Client: The target is a PilZ domain-containing protein from Acidobacteriota.

Target sequence: MDGGQNERRRYTRLSTSGKPYEVAFQIHDRLVTNARLANLSAGGCGLEVQMVDAWDMDAGSVLDNLCIMHPDLPCVPLQGTVVRVLGKVPGKTSGYVLAGLEFTLITPFIQELIQAHVETRCPL

Starting minibinder: QSLKEFLKGYFKELKKSLKNEFIIKAIVEQEVEKLKRISVEDALLRLEVAKEVLGKNPKLKKYYEEAEKEVKKKIQ

Backbone model:
């Protein structure tokens, strides 16, 4: 029954695994340019980050200058906070982690554009 | 140095999005919000690279006006 209160926080989430959604961002002073989007919503996203690029990525980390590169979305600088990092294996350098991200710099109109992008591509 | 190269690539991609007045307005608003949240040094670099890559586009007049206001506030 809390659907009305939680609807602004629960956004439709599009699976983007295996699709050409590239992501670049800055973490601390380091730049990552070949991450991939695993899912997307107006409130956040999941990122597939190469294991070698994720060594300093933990819950609470800030990803800055975050850009989702897709022809149907405007390229704008987002900021997000990492909520969770999954799949990190000590000593491994191959493979990917899945980082869950909550957007912390996003204007309402950009949120609307992302929501529209997601809704037109999410089967119902 | 590598941040400057990153910003050049970023604004090059952003330039491809400057086709629709409503999209341009949304981009400008987001860029201005970004400028408010960074240091004066980073804002100056960002604006320098934006001018270099995007040039004097009449549709970006408002962006440059708002961006220079934000930089001025940070200096004072």

Consultant: All the structures and binding effects we discuss are computed predictions, not measurements.

Client: The first round is F6M. Binder Phe6, in helix 1, rests against target Ala24, Leu31, Thr33 and Asn65. Does this substitution make a weaker binder?

Consultant: Yes, it is predicted to be weaker, so the starting design remains the parent sequence. No reliable bound structure emerges. Flexible methionine may cover this patch less well than a flat ring.

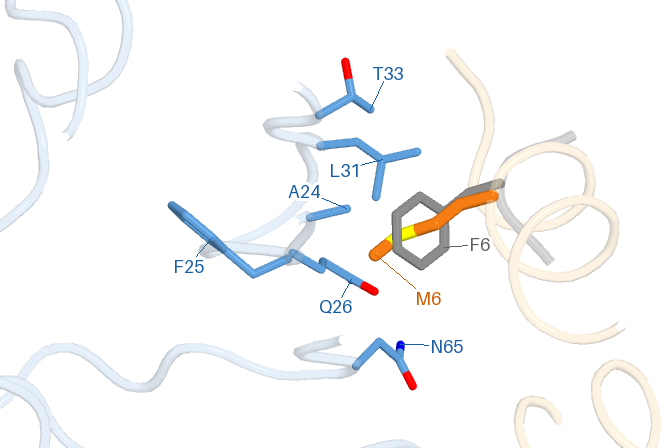
F6M beside target Ala24, Leu31, Thr33 and Asn65, with the old side chain gray, the new one orange and target residues blue. Only one of the repeated predictions is pictured each time, with dashes for its possible hydrogen bonds; the discussion ignores those that don't recur across predictions.

Client: In binder helix 2, Phe22 grazes target Phe109, while Lys34 forms a salt bridge with target Asp64 and touches Pro77 and Leu105. What happens with F22Y/K34V?

Consultant: Predicted binding improves greatly, and both substitutions enter the parent sequence. Tyr22 lies against Phe109, Val34 keeps only Pro77, and binder Arg37 loses a hydrogen bond to the backbone of target Thr104. The salt bridge appears dispensable, but the contacts don't explain the gain, and neither substitution can take sole credit.

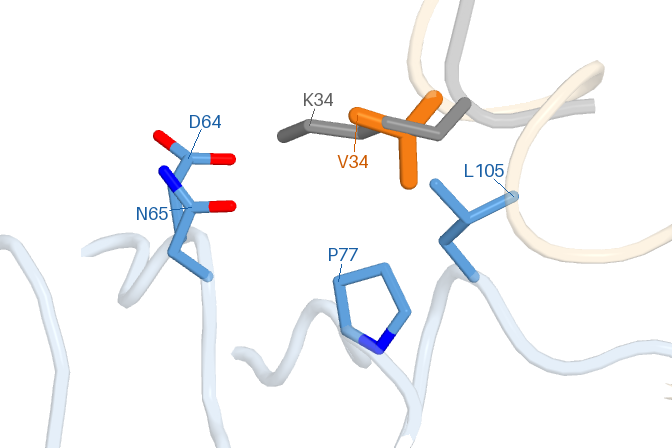
K34V with target Asp64, Pro77 and Leu105.

Client: Binder Ile23 contacts target Leu113, and binder Glu33 just brushes Leu105 and Thr107. Is I23K/E33H predicted to strengthen or weaken binding?

Consultant: To weaken it sharply, with no dependable placement on the target. A charged lysine beside hydrophobic Leu113 is a plausible cause, though the histidine could contribute.

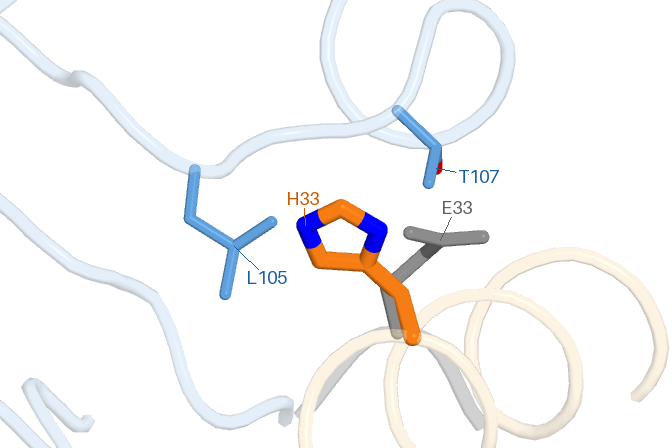
E33H, overlaid on the earlier design's pose, with target Leu105 and Thr107.

Client: I23V/R46N changes the same isoleucine and binder Arg46, in helix 3, which hydrogen-bonds to target Asn65. Might this be a weaker binder?

Consultant: Yes, much weaker in the prediction, and its bound arrangement is uncertain. Both side chains get shorter, so either may fail to reach its partner.

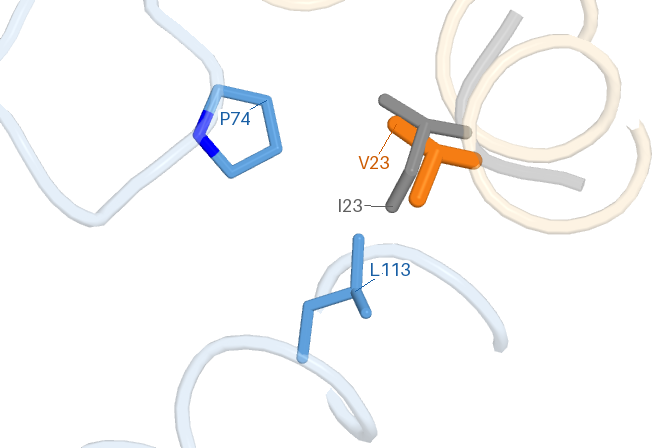
I23V with target Pro74 and Leu113.

Client: Binder Ala26, in helix 2, sits against target Phe109. What happens if we go with A26W?

Consultant: Modelled binding gets far weaker, and no convincing complex forms. The helix probably lies too close to the target here to accommodate tryptophan's double ring.

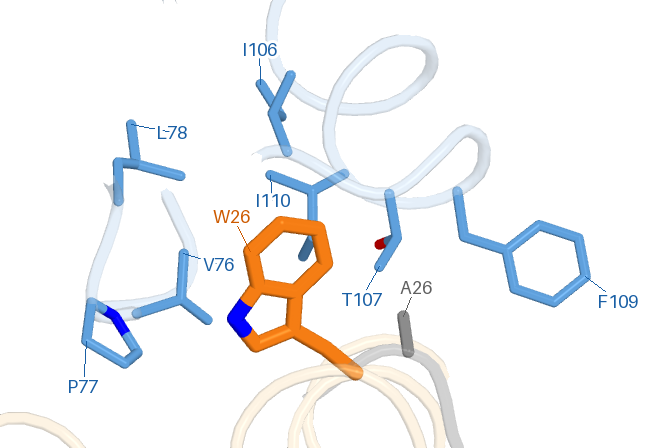
A26W, overlaid on the earlier design's pose, with target Thr107, Phe109 and Ile110.

Client: F6Y adds a hydroxyl to binder Phe6, whose ring meets target Ala24, Phe25, Leu31, Thr33 and Asn65. Is that predicted to strengthen or weaken binding?

Consultant: To weaken it greatly, leaving no trustworthy contacts to inspect. A hydroxyl must shed water to be buried, which may be costly on this largely nonpolar patch.

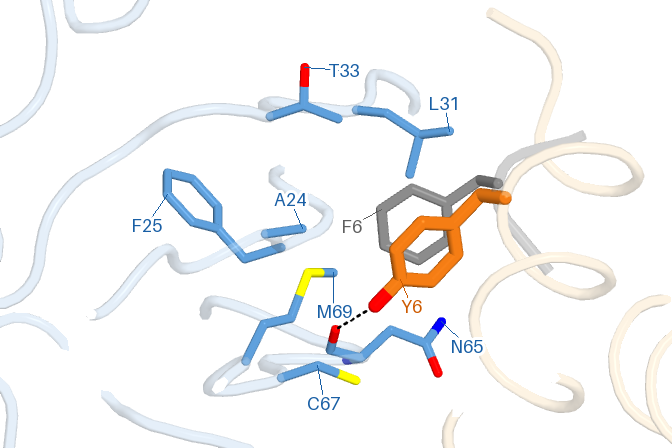
F6Y with target Ala24, Phe25, Leu31, Thr33 and Asn65.

Client: In binder helix 2, Ile27 touches target Pro74 and Val76. Binder Gln30 hydrogen-bonds to the backbone of target Pro77, Leu105 and Thr107, and to the Thr107 side chain. Does I27Y/Q30I make a weaker binder?

Consultant: Yes, it is predicted to be far weaker, without a credible bound position. Isoleucine's side chain cannot make glutamine's hydrogen bonds, and tyrosine may crowd its neighbours. This round can't separate those effects.

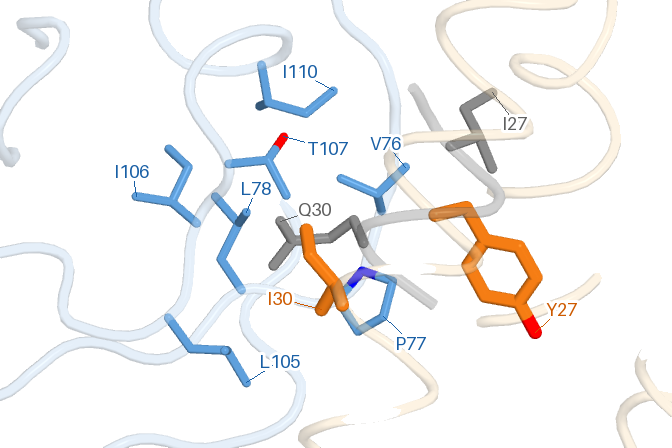
I27Y/Q30I with target Val76, Pro77, Leu105 and Thr107.

Client: Binder Tyr10, in helix 1, lies across target Cys67, Cys75, Val76 and Pro77. What does Y10M do to binding?

Consultant: It brings a large predicted improvement, and Met10 joins the parent sequence. It contacts target Asn65, Cys67 and Pro77, while binder Gln30 and Val34 stop packing against Pro77. A slimmer, flexible hydrophobic chain may fit this surface better than a rigid ring.

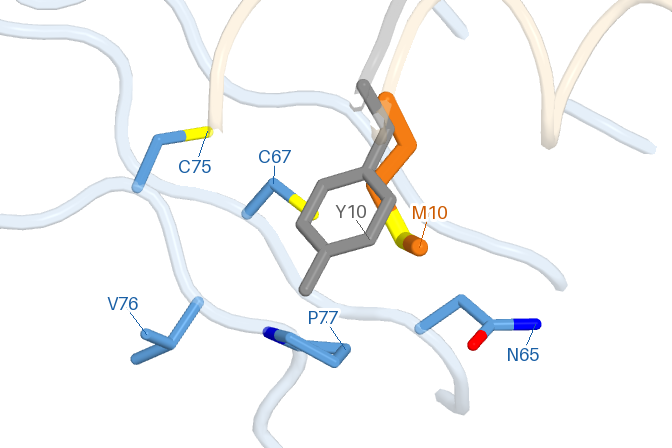
Y10M with target Asn65, Cys67, Cys75, Val76 and Pro77.

Client: F6I/I23T replaces binder Phe6, on the patch around target Ala24, and binder Ile23, beside target Leu113. Is binding expected to strengthen or weaken?

Consultant: To weaken substantially. Ile6 keeps Leu31 but otherwise shifts to target Gln26 and Arg30, and Thr23 meets Pro74 instead of Leu113. Losing either hydrophobic fit could account for it.

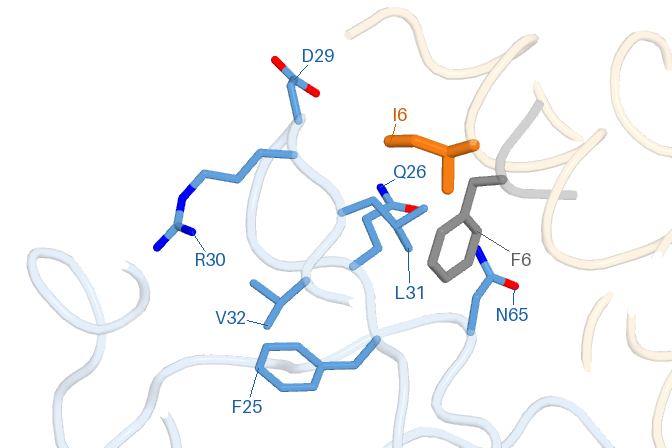
F6I with target Gln26, Arg30 and Leu31.

Client: Binder Leu3 only skims target Gln26, Leu31 and Asn65, beside the patch covered by binder Phe6. I wonder whether L3Y/F6W makes a weaker binder.

Consultant: Yes, computed binding is much weaker. Tyr3 gains a hydrogen bond to Asn65, while Trp6 keeps target Ala24, Leu31 and Asn65 but loses Phe25 and Thr33. The bulkier pair may seat poorly despite the new bond.

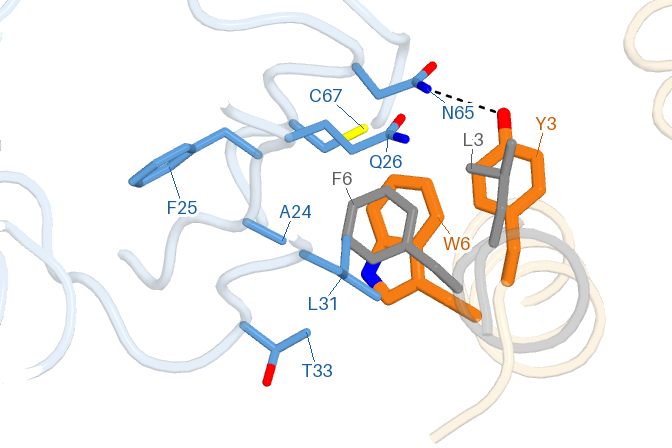
L3Y/F6W with target Ala24, Phe25, Leu31, Thr33 and Asn65.

Client: Binder Met10 contacts target Asn65, Cys67 and Pro77, and binder Tyr22 now hardly reaches Phe109. What happens if M10Y/Y22F restores the original residues?

Consultant: Predicted binding gets far weaker. Tyr10 regains its earlier contacts, Phe22 settles against Phe109, and binder Gln30 and Val34 pack against Pro77 again. Extra contact evidently need not help. The result fits the earlier preference for Met10, though position 22 changes too.

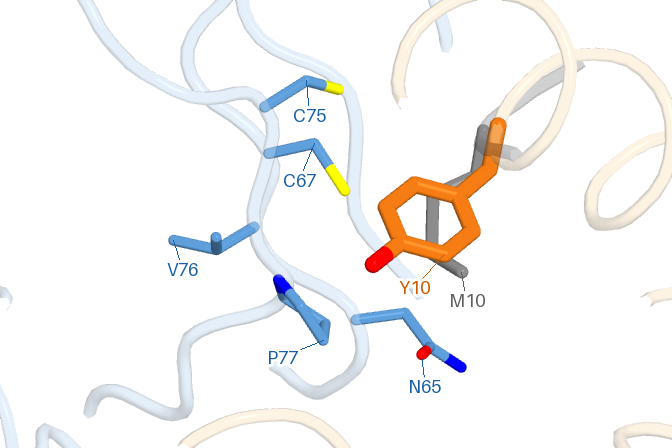
M10Y with target Asn65, Cys67, Cys75, Val76 and Pro77.

Client: F6Y comes up again, now alongside Met10, with binder Phe6 still on the same patch. Is it predicted to strengthen or weaken binding?

Consultant: To weaken it. Tyr6 hydrogen-bonds to the backbone of target Ala24, Phe25 and Asn65, and binder Val34 and Arg46 pick up Pro77. However, binder Ser17 loses its bond to the backbone of target Cys75. The new bonds may not repay the cost of burying the hydroxyl.

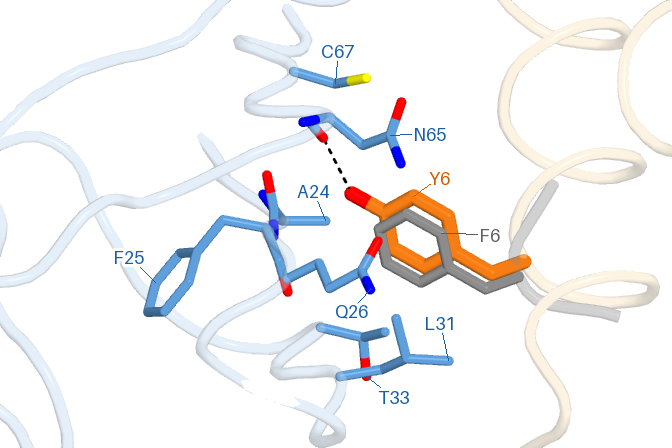
F6Y with target Ala24, Phe25, Leu31 and Asn65.

Client: In binder helix 2, Glu29 lightly touches target Thr107 and Phe109, and Arg37 leans on target Leu105. Does E29R/R37K make a weaker binder?

Consultant: Yes, weaker by prediction. Arg29 lies against Phe109, Lys37 keeps Leu105, and binder Arg46 gains Pro77, but binder Ile23 comes away from target Leu113. That hydrophobic loss may outweigh the additions.

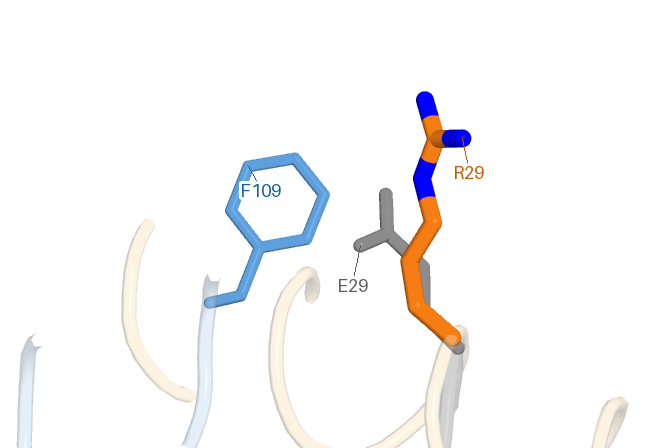
E29R with target Phe109.

Client: Gln1, at the binder's tip, grazes target Leu31 and Thr33, while Glu31 in binder helix 2 touches target Pro77. What happens with Q1M/E31N?

Consultant: Predicted binding improves, and the parent sequence takes both. Met1 rests on Thr33, Asn31 keeps Pro77, and binder Val34 regains it, although binder Ser17 loses its bond to Cys75. Either better packing at the tip or removing a charge beside the proline might help.

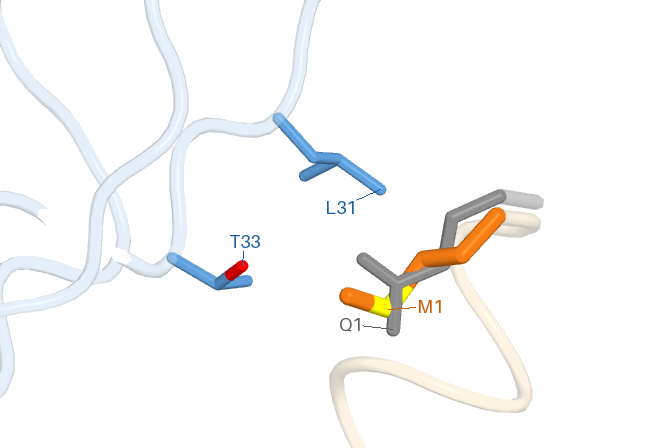
Q1M with target Leu31 and Thr33.

Client: Binder Gln30 keeps its hydrogen bonds amid target Val76, Leu78, Thr107 and Ile110, with binder Asn31 against Pro77. Is Q30R/N31T predicted to strengthen or weaken binding?

Consultant: To weaken it severely, with no well-defined complex. Arginine is longer and charged, and its side chain cannot accept hydrogen bonds as glutamine's does, so it probably fits badly. Threonine may share the blame.

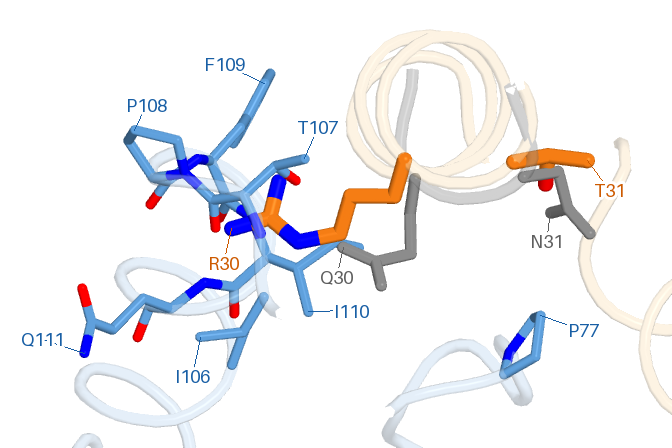
Q30R/N31T, overlaid on the earlier design's pose, with target Pro77, Thr107 and Ile110.

Client: Binder Leu7, in helix 1, makes marginal contact with target Asn65, and binder Ala26 nestles against Phe109 and Ile110. What happens if we go with L7G/A26V?

Consultant: Expected binding gets much weaker, and the binder can't be placed reliably. Glycine may destabilize helix 1, while branched valine may overfill the space at position 26.

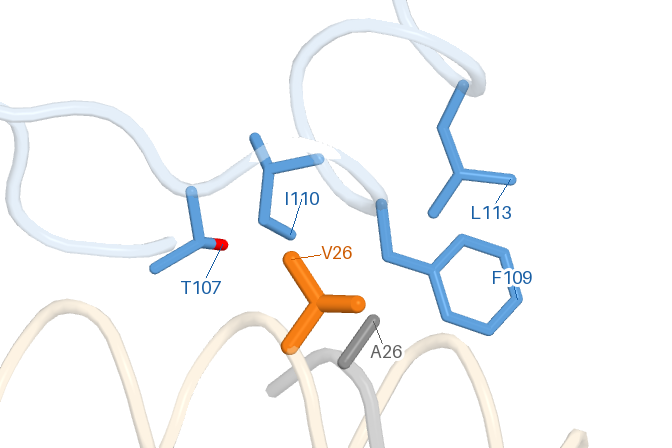
A26V, overlaid on the earlier design's pose, with target Phe109 and Ile110.

Client: Binder Tyr22 only brushes target Phe109. Is Y22V predicted to strengthen or weaken binding?

Consultant: Neither; predicted binding stays about the same, and the parent sequence keeps tyrosine. Val22 is similarly peripheral, suggesting that a ring isn't needed here.

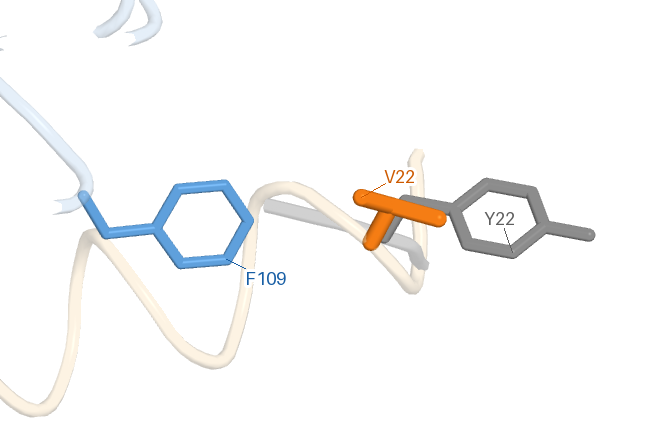
Y22V with target Phe109.

Client: Which design comes out best overall?

Consultant: The one carrying Q1M/Y10M/F22Y/E31N/K34V. It is predicted to bind far better than the start, with a confidently modelled interface.

Its sequence: MSLKEFLKGMFKELKKSLKNEYIIKAIVEQNVEVLKRISVEDALLRLEVAKEVLGKNPKLKKYYEEAEKEVKKKIQ

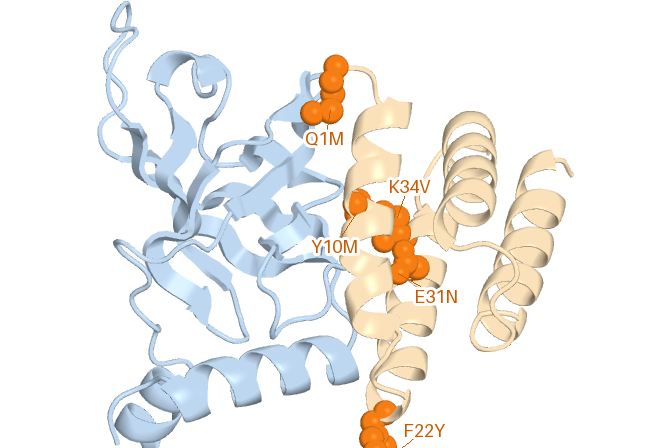
The whole final complex, with the target pale blue, the binder pale orange and side chains that differ from the start as orange spheres.

Client: What does this target want from a binder?

Consultant: On binder helix 1, the predictions favor phenylalanine at position 6, against target Ala24, Phe25 and Leu31, and flexible methionine at 10, against Cys67 and Pro77. Single substitutions support both choices.

On helix 2, they favor small Ala26 against target Phe109 and Ile110, hydrophobic Ile23 and Ile27 along target Leu113, Pro74 and Val76, and Gln30 bonding to the target backbone. Uncharged Asn31 and Val34 beside target Pro77, Met1 on Thr33 and Arg46 bonding to Asn65 round out the favored design. Except for Ala26, these preferences rest on paired substitutions and are less certain. Position 22 accepts tyrosine or valine.

The predictions argue against bulk at 26, shorter or polar side chains at 23, and replacing Phe6 or Gln30. They also caution against choosing a substitution just because it adds contacts or hydrogen bonds, since fit appears to matter more.